Scientist: The target is a bacterial 2-hydroxychromene-2-carboxylate isomerase.

Its sequence is MNAAWYFDFISPFAYLQREQLSRLPDDVEIVYRPVLFAGLLNHWGHKGPAEIPAKRLHTYRLCCWLAERRDIPFILPPSHPFNPLKALRLALALGESSAAIATIFHFIYGEGGDLEDAAAWQELTARLGLDAAEAAAKISDPDIKDKLKRNTDAALADGVFGVPTLVAGGQLFWGQDATDMFLDWHSDPERFATGEFERIADLPVGARRRNGGNFGPGMK

The starting binder, an 86-residue minibinder, is GESFSEDDEEDRKYVLNYARMLKYFFEIYVDQFGEDNPEKLSELKKIFDQYEEEFEEAIENGNYDPEEFDELFEEYMERVREVLRR

The predicted pose of the binder on its target:
Amino acid sequence: MNAAWYFDFISPFAYLQREQLSRLPDDVEIVYRPVLFAGLLNHWGHKGPAEIPAKRLHTYRLCCWLAERRDIPFILPPSHPFNPLKALRLALALGESSAAIATIFHFIYGEGGDLEDAAAWQELTARLGLDAAEAAAKISDPDIKDKLKRNTDAALADGVFGVPTLVAGGQLFWGQDATDMFLDWHSDPERFATGEFERIADLPVGARRRNGGNFGPGMK
Amino acid sequence: GESFSEDDEEDRKYVLNYARMLKYFFEIYVDQFGEDNPEKLSELKKIFDQYEEEFEEAIENGNYDPEEFDELFEEYMERVREVLRR
Repeated sequence: MNAAWYFDFISPFAYLQREQLSRLPDDVEIVYRPVLFAGLLNHWGHKGPAEIPAKRLHTYRLCCWLAERRDIPFILPPSHPFNPLKALRLALALGESSAAIATIFHFIYGEGGDLEDAAAWQELTARLGLDAAEAAAKISDPDIKDKLKRNTDAALADGVFGVPTLVAGGQLFWGQDATDMFLDWHSDPERFATGEFERIADLPVGARRRNGGNFGPGMK
Repeated sequence: GESFSEDDEEDRKYVLNYARMLKYFFEIYVDQFGEDNPEKLSELKKIFDQYEEEFEEAIENGNYDPEEFDELFEEYMERVREVLRR
């Protein structure tokens, strides 16, 4: 089966899930889909996950702890958030290949690379076989910019509200912590149609946010 | 309370950082989706700069009300969406 994997390099959880995608069964073909998280936030009217300082600190601490327990290299970049557009466009220009995406994620979160530093950016692009002029031409290409827009629109059409998200068989699995749920669903595709899973499909909203119950931040 | 309490200063920093994070994410969105017209991009940048300036001024005048912050943000984001729709 095909599983679309929607991600943005802004998410350290996307890096952590990327390192675990080899756990998916051999009959699952992963289709890598770079999207702009800021576009998801704007469409759904969300304010983003880093708005509360204590939640922001907890989020980074959780990422460090998960990486440690999984023996995954993890060094946050010098600042977060950072502008992910160059990295997203580069992944698109290189054909959304698993190898290119893994290289970019590892540079950012495995090594703490700074995409906003010109020398660091040139080191990254050199690892991907590009000189500075080639990289600049690829990331400024209008067709590549449009493809990022189309990928983001496709994610919205699938109901994606955050990154990372796996979508397969009409099911949506948001967050790196949904990987085991995806695996259990794959082994038993009817599991959400029974019991408590069935009952909650139409669970009433008992309390509302001030402006009508919009979803919370989408980055896990 | 005193106007110089550590809790008040911490509250100011919290709200200002949150407002700047929202502006940052929407500036990135505008760069990707609004870039075809330089005049439009210039107008959007002015809206974002006005949002940050107005919000910082309100906070320096002692307004930390989260509901007023949310209303101000939504007002500016509707202006952003109107420009993008043109």

What is the site like?

Colleague: The target offers nonpolar residues such as L36, A38, P81 and L85, flanked by charged K47, E51, R89 and K145. The binder meets them mainly with its first helix. All structures and binding effects here are computed, not measured.

Scientist: What does the binder replacement D70Y do?

Colleague: It ranks lower than the start. Tyrosine rests against target K47, which aspartate only grazes, but binder E35 loses its salt bridge to target K145, possibly outweighing that gain.

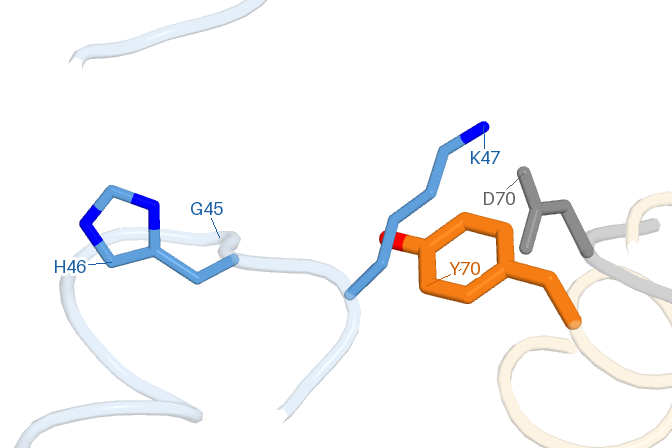
D70Y near target K47, with old side chains gray, new ones orange and target residues blue. In every panel, a dashed line is a polar contact in that particular model; the description keeps to bonds found in a majority of the models.

Scientist: And Y18F, I28T, Y29R and F73E together?

Colleague: A large predicted loss, with no reliable pose. In the start, binder I28 lies against target L36 and L85, Y29 hydrogen-bonds to target N42, and both Y18 and F73 touch target K47. Stripping away so much nonpolar surface may be costly.

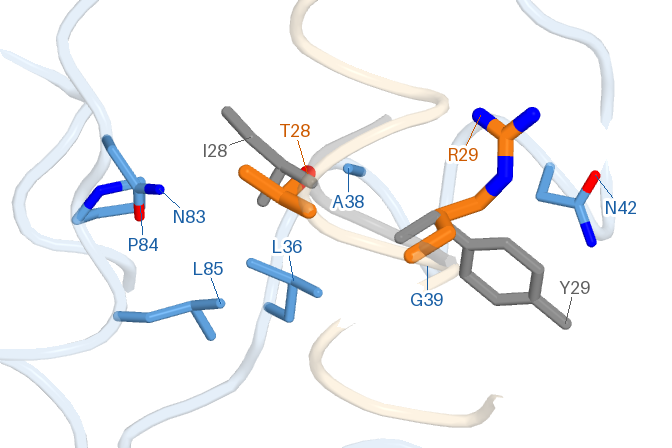
I28T and Y29R with target L36, N42 and L85.

Scientist: What about I28H alone?

Colleague: It ranks far lower, and its placement is uncertain. Isoleucine fits against target L36, N83, P84 and L85, a largely nonpolar patch that probably suits a flat, polar ring poorly.

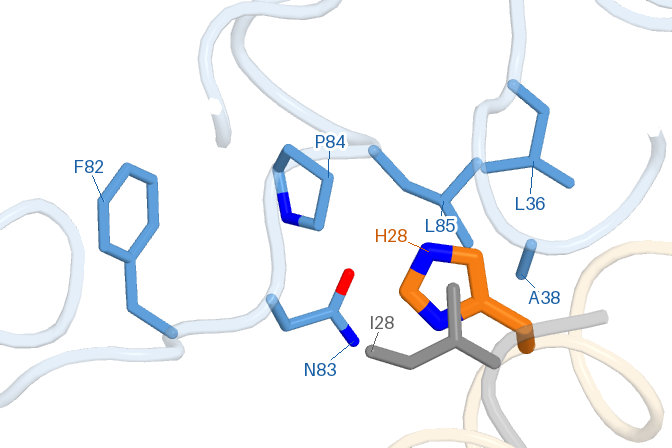
I28H among target L36, N83, P84 and L85.

Scientist: The next candidate has F26Y, Y29K, D31E and E74Q.

Colleague: Predicted affinity decreases sharply, and no dependable pose emerges. The replacements remove binder E74's salt bridge to target K47 and Y29's ring beside target A38, and lengthen D31 beside target L85. F26 has no stable contact to lose. Their effects can't be separated.

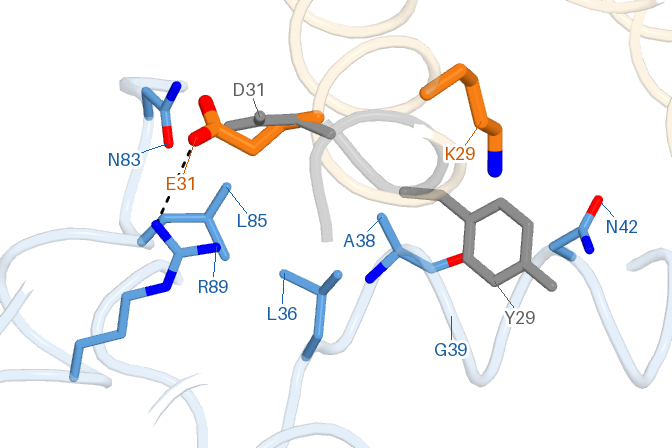
Y29K and D31E near target A38, N42 and L85.

Scientist: How about L22K, Y24M, E35S and D70Y?

Colleague: This ranks higher and becomes the current lead, with all four carried forward. Flexible M24 keeps tyrosine's packing on target P81 and F82 without its backbone hydrogen bonds. K22 trades leucine's contact with target K47 for a brush with E51, and Y70 makes no lasting contact. The pose shifts, and binder D36 takes over the salt bridge to target K145, which S35 only skims. No single replacement can claim the gain.

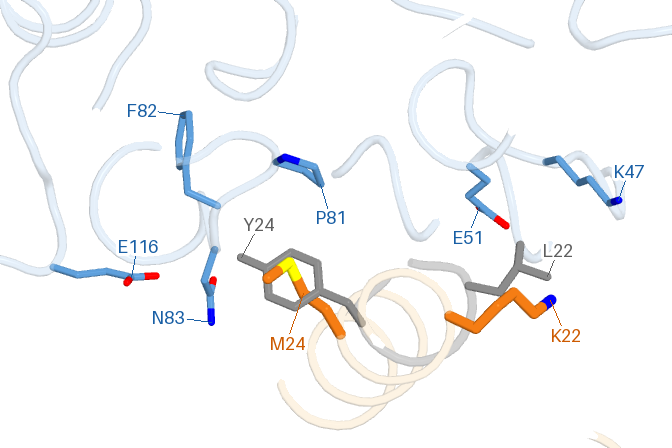
Y24M and L22K with target K47, E51, P81 and F82.

Scientist: On that lead, what do Y18K, I28L, D31I and F33A do?

Colleague: They are predicted to impair binding severely, leaving the pose unresolved. Isoleucine can't reproduce binder D31's salt bridge to target R89, and alanine lacks F33's reach to target L36 and K149. Y18's ring beside target E51 also goes, and leucine changes the branching at 28.

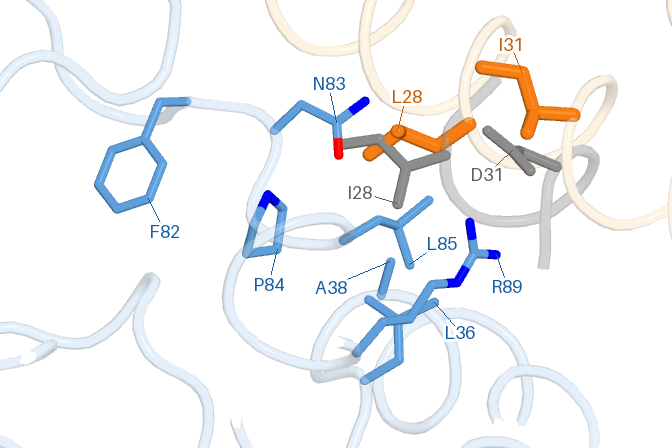
I28L and D31I near target L36, L85 and R89.

Scientist: And N17L, M24L, Y29L and D31L?

Colleague: That candidate ranks far lower, without a trustworthy pose. Binder N17 only grazes target R56 and position 24 stays nonpolar, but leucines can't supply Y29's hydrogen bond to target N42 or D31's pairing with target R89. Either loss could contribute.

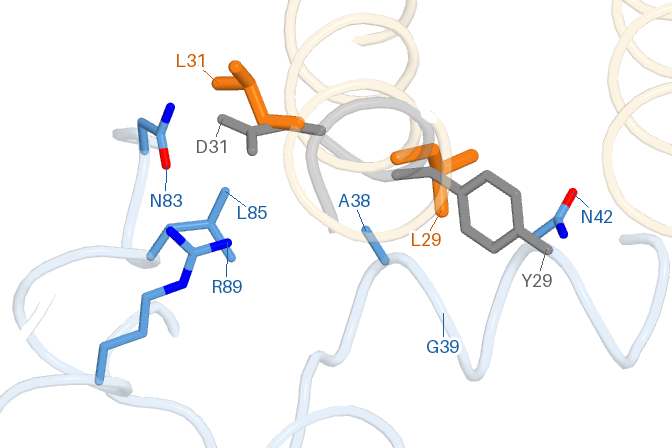
Y29L and D31L near target N42 and R89.

Scientist: What happens with just F33Y?

Colleague: Predicted affinity is essentially unchanged, so the lead stays. Tyrosine keeps target K149 but loses L36 and T152. New packing elsewhere, including binder F25 on target L41, may compensate.

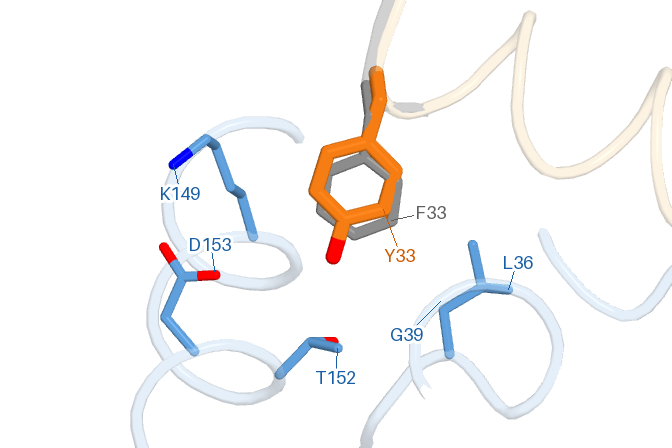
F33Y with target L36, K149 and T152.

Scientist: Then N17Y, F25Y, F33M and D36E?

Colleague: A predicted loss. Binder Y17 gains a hydrogen bond to target R56 and Y25 adds target L41, but M33 gives up target L36. Binder E36 abandons the K145 salt bridge and approaches target D146, where like charges may repel.

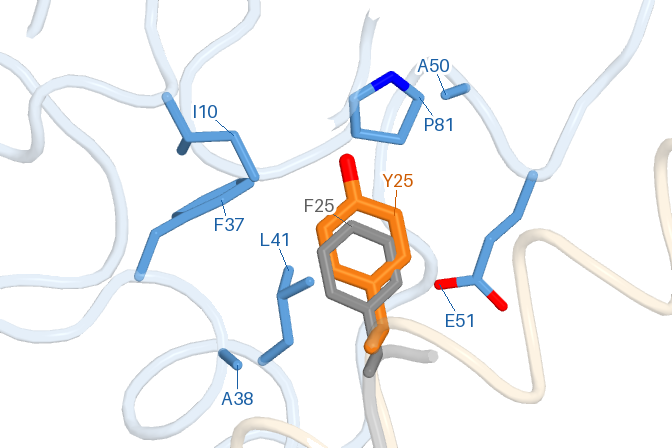
F25Y with target I10, A38, L41 and P81.

Scientist: What about N17Y, K22M, I28V and Q32S?

Colleague: Predicted affinity decreases greatly. The pose shifts, with binder Y17 reaching target A50 and R56, V28 keeping isoleucine's partners and M22 making no stable contact. Serine seems too short to replace binder Q32, which hydrogen-bonds to target R89 and the K145 backbone, though the other replacements may share the cost.

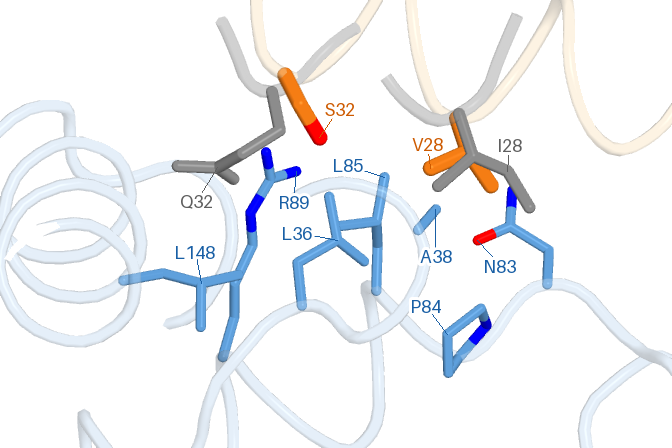
I28V and Q32S near target L36, L85 and R89.

Scientist: And V80M?

Colleague: It ranks lower. Neither side chain steadily touches the target, so direct contacts don't explain it. Elsewhere, binder D36 loses its salt bridge to target K145, suggesting an indirect effect.

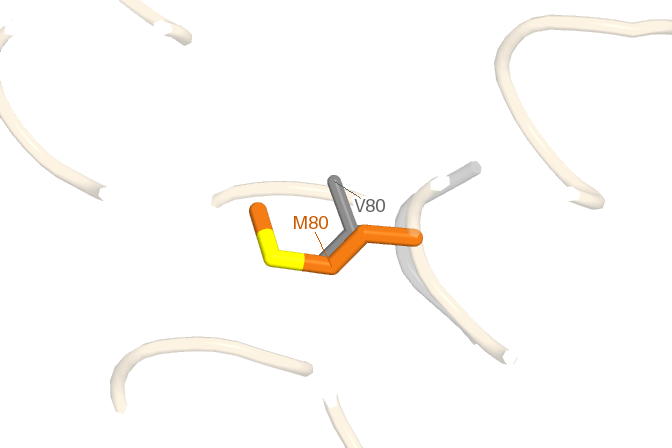
V80M, with no target residue close enough to draw.

Scientist: How do Y18F, K22R, F33L and D36I fare?

Colleague: They bring a large predicted loss. Binder F18 still meets target E51, and R22 forms a salt bridge there. However, L33 loses the ring's contacts, and I36 lies against target K145 and K149 without a complementary charge. Weaker anchoring at this end is a plausible cause.

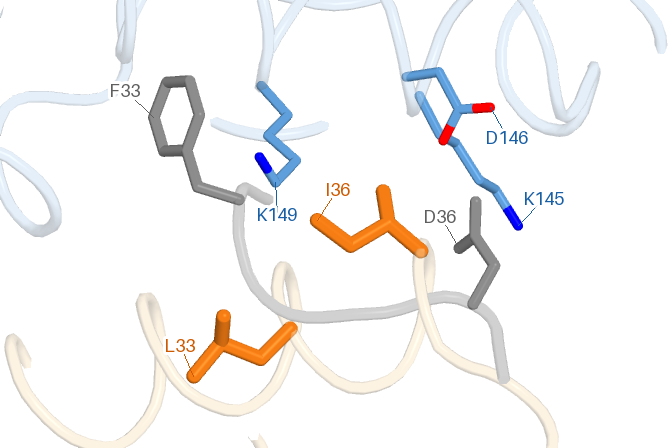
D36I and F33L near target K145 and K149.

Scientist: Next are Y14K, I28R, Q32M and D36N.

Colleague: These are predicted to impair binding heavily, and no convincing pose results. Arginine brings charge to isoleucine's nonpolar patch, methionine lacks Q32's hydrogen-bonding amide, and asparagine removes the charge facing target K145. Binder Y14's ring on target P53 goes too.

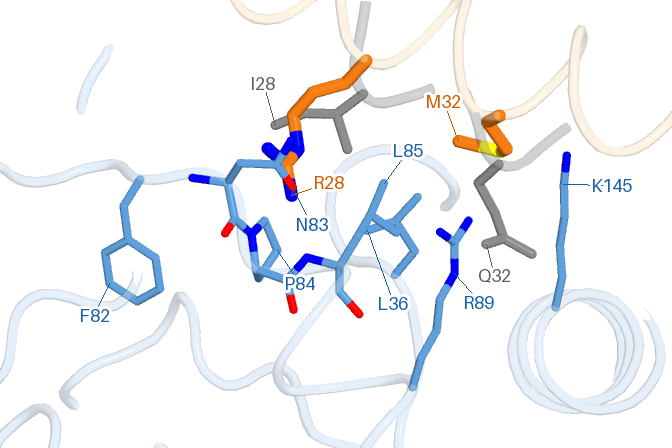
I28R and Q32M near target L36, L85 and R89.

Scientist: What about M21I, Y29L, P66M and F73S?

Colleague: Predicted affinity increases, and this becomes the current lead. Binder I21 keeps target A50 and P81 while releasing E51, which now forms a salt bridge with binder K22. L29 nestles against target A38 and N42, so tyrosine's hydrogen bond appears dispensable here. M66 newly reaches target P53, and position 73 has no stable contact before or after. The credit belongs to the group.

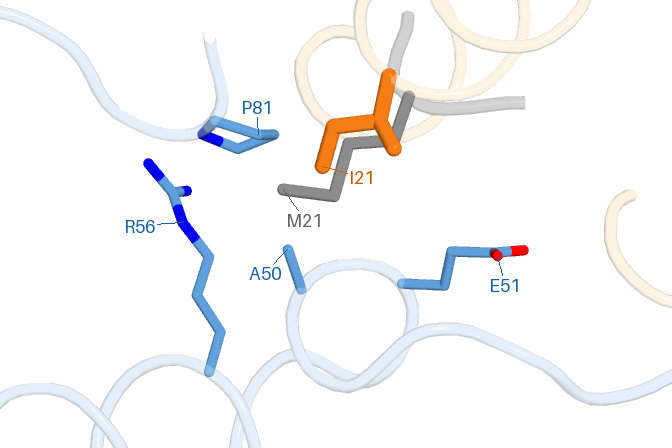
M21I with target A50, E51 and P81.

Scientist: And Y14Q on top of that?

Colleague: It is predicted to improve binding and is carried forward. Glutamine rests on target P53 just as tyrosine does, so the contacts don't explain the gain, but a ring seems unnecessary there.

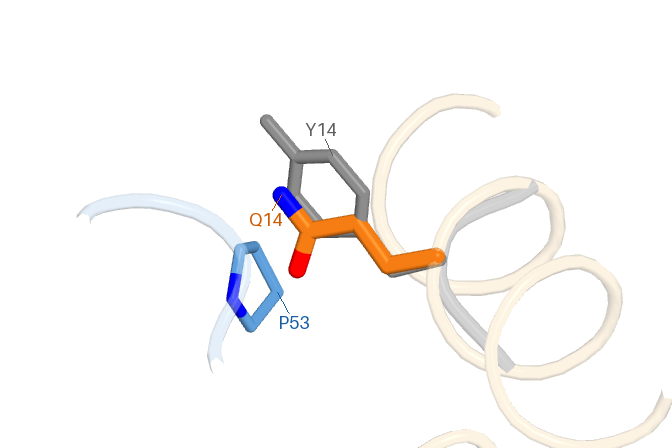
Y14Q beside target P53.

Scientist: What do K22E, I28W, Y70M and R81K do?

Colleague: The candidate ranks far lower. Binder E22 loses lysine's salt bridge to target E51, now a like charge. W28 gains target I10 and F82 but loses L36, perhaps being too bulky. M70 gives up tyrosine's hydrogen bond to the target E51 backbone, though its own backbone bonds to K47, and binder K81 loosens from target N42.

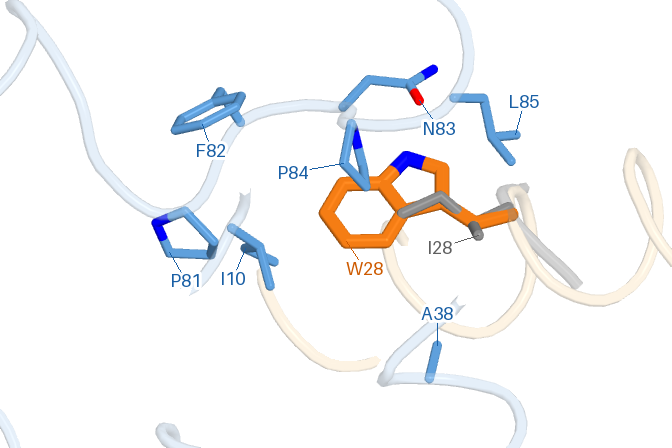
I28W with target I10, F82 and L85.

Scientist: Which design is best overall?

Colleague: The Y14Q lead, which also carries M21I, L22K, Y24M, Y29L, E35S, P66M, D70Y and F73S. It ranks far higher than the start, with a confidently predicted interface.

Its sequence is GESFSEDDEEDRKQVLNYARIKKMFFEILVDQFGSDNPEKLSELKKIFDQYEEEFEEAIENGNYDMEEFYELSEEYMERVREVLRR

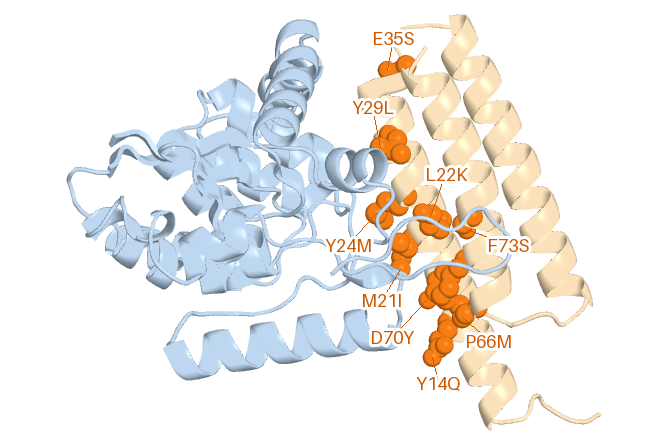
The final complex, with the target pale blue, the binder pale orange and changed side chains as orange spheres.

Scientist: So what does this target want from a binder?

Colleague: The predictions favor a nonpolar helix face, with binder I21 and M24 on target P81, F25 and L29 on target A38, and I28 on target L36 and L85. Every candidate replacing I28 ranks far lower, although only histidine is tested alone. Position 33 seems to suit an aromatic ring, and 14 prefers glutamine to tyrosine.

Around that face, they favor matched polar groups: binder D31 and Q32 toward target R89, D36 toward target K145, and K22 toward target E51, while M66 and Y70 extend the interface to target P53 and K47. They argue against polar or bulky side chains at 28, losing those polar pairings, and placing acids beside target E51 or D146.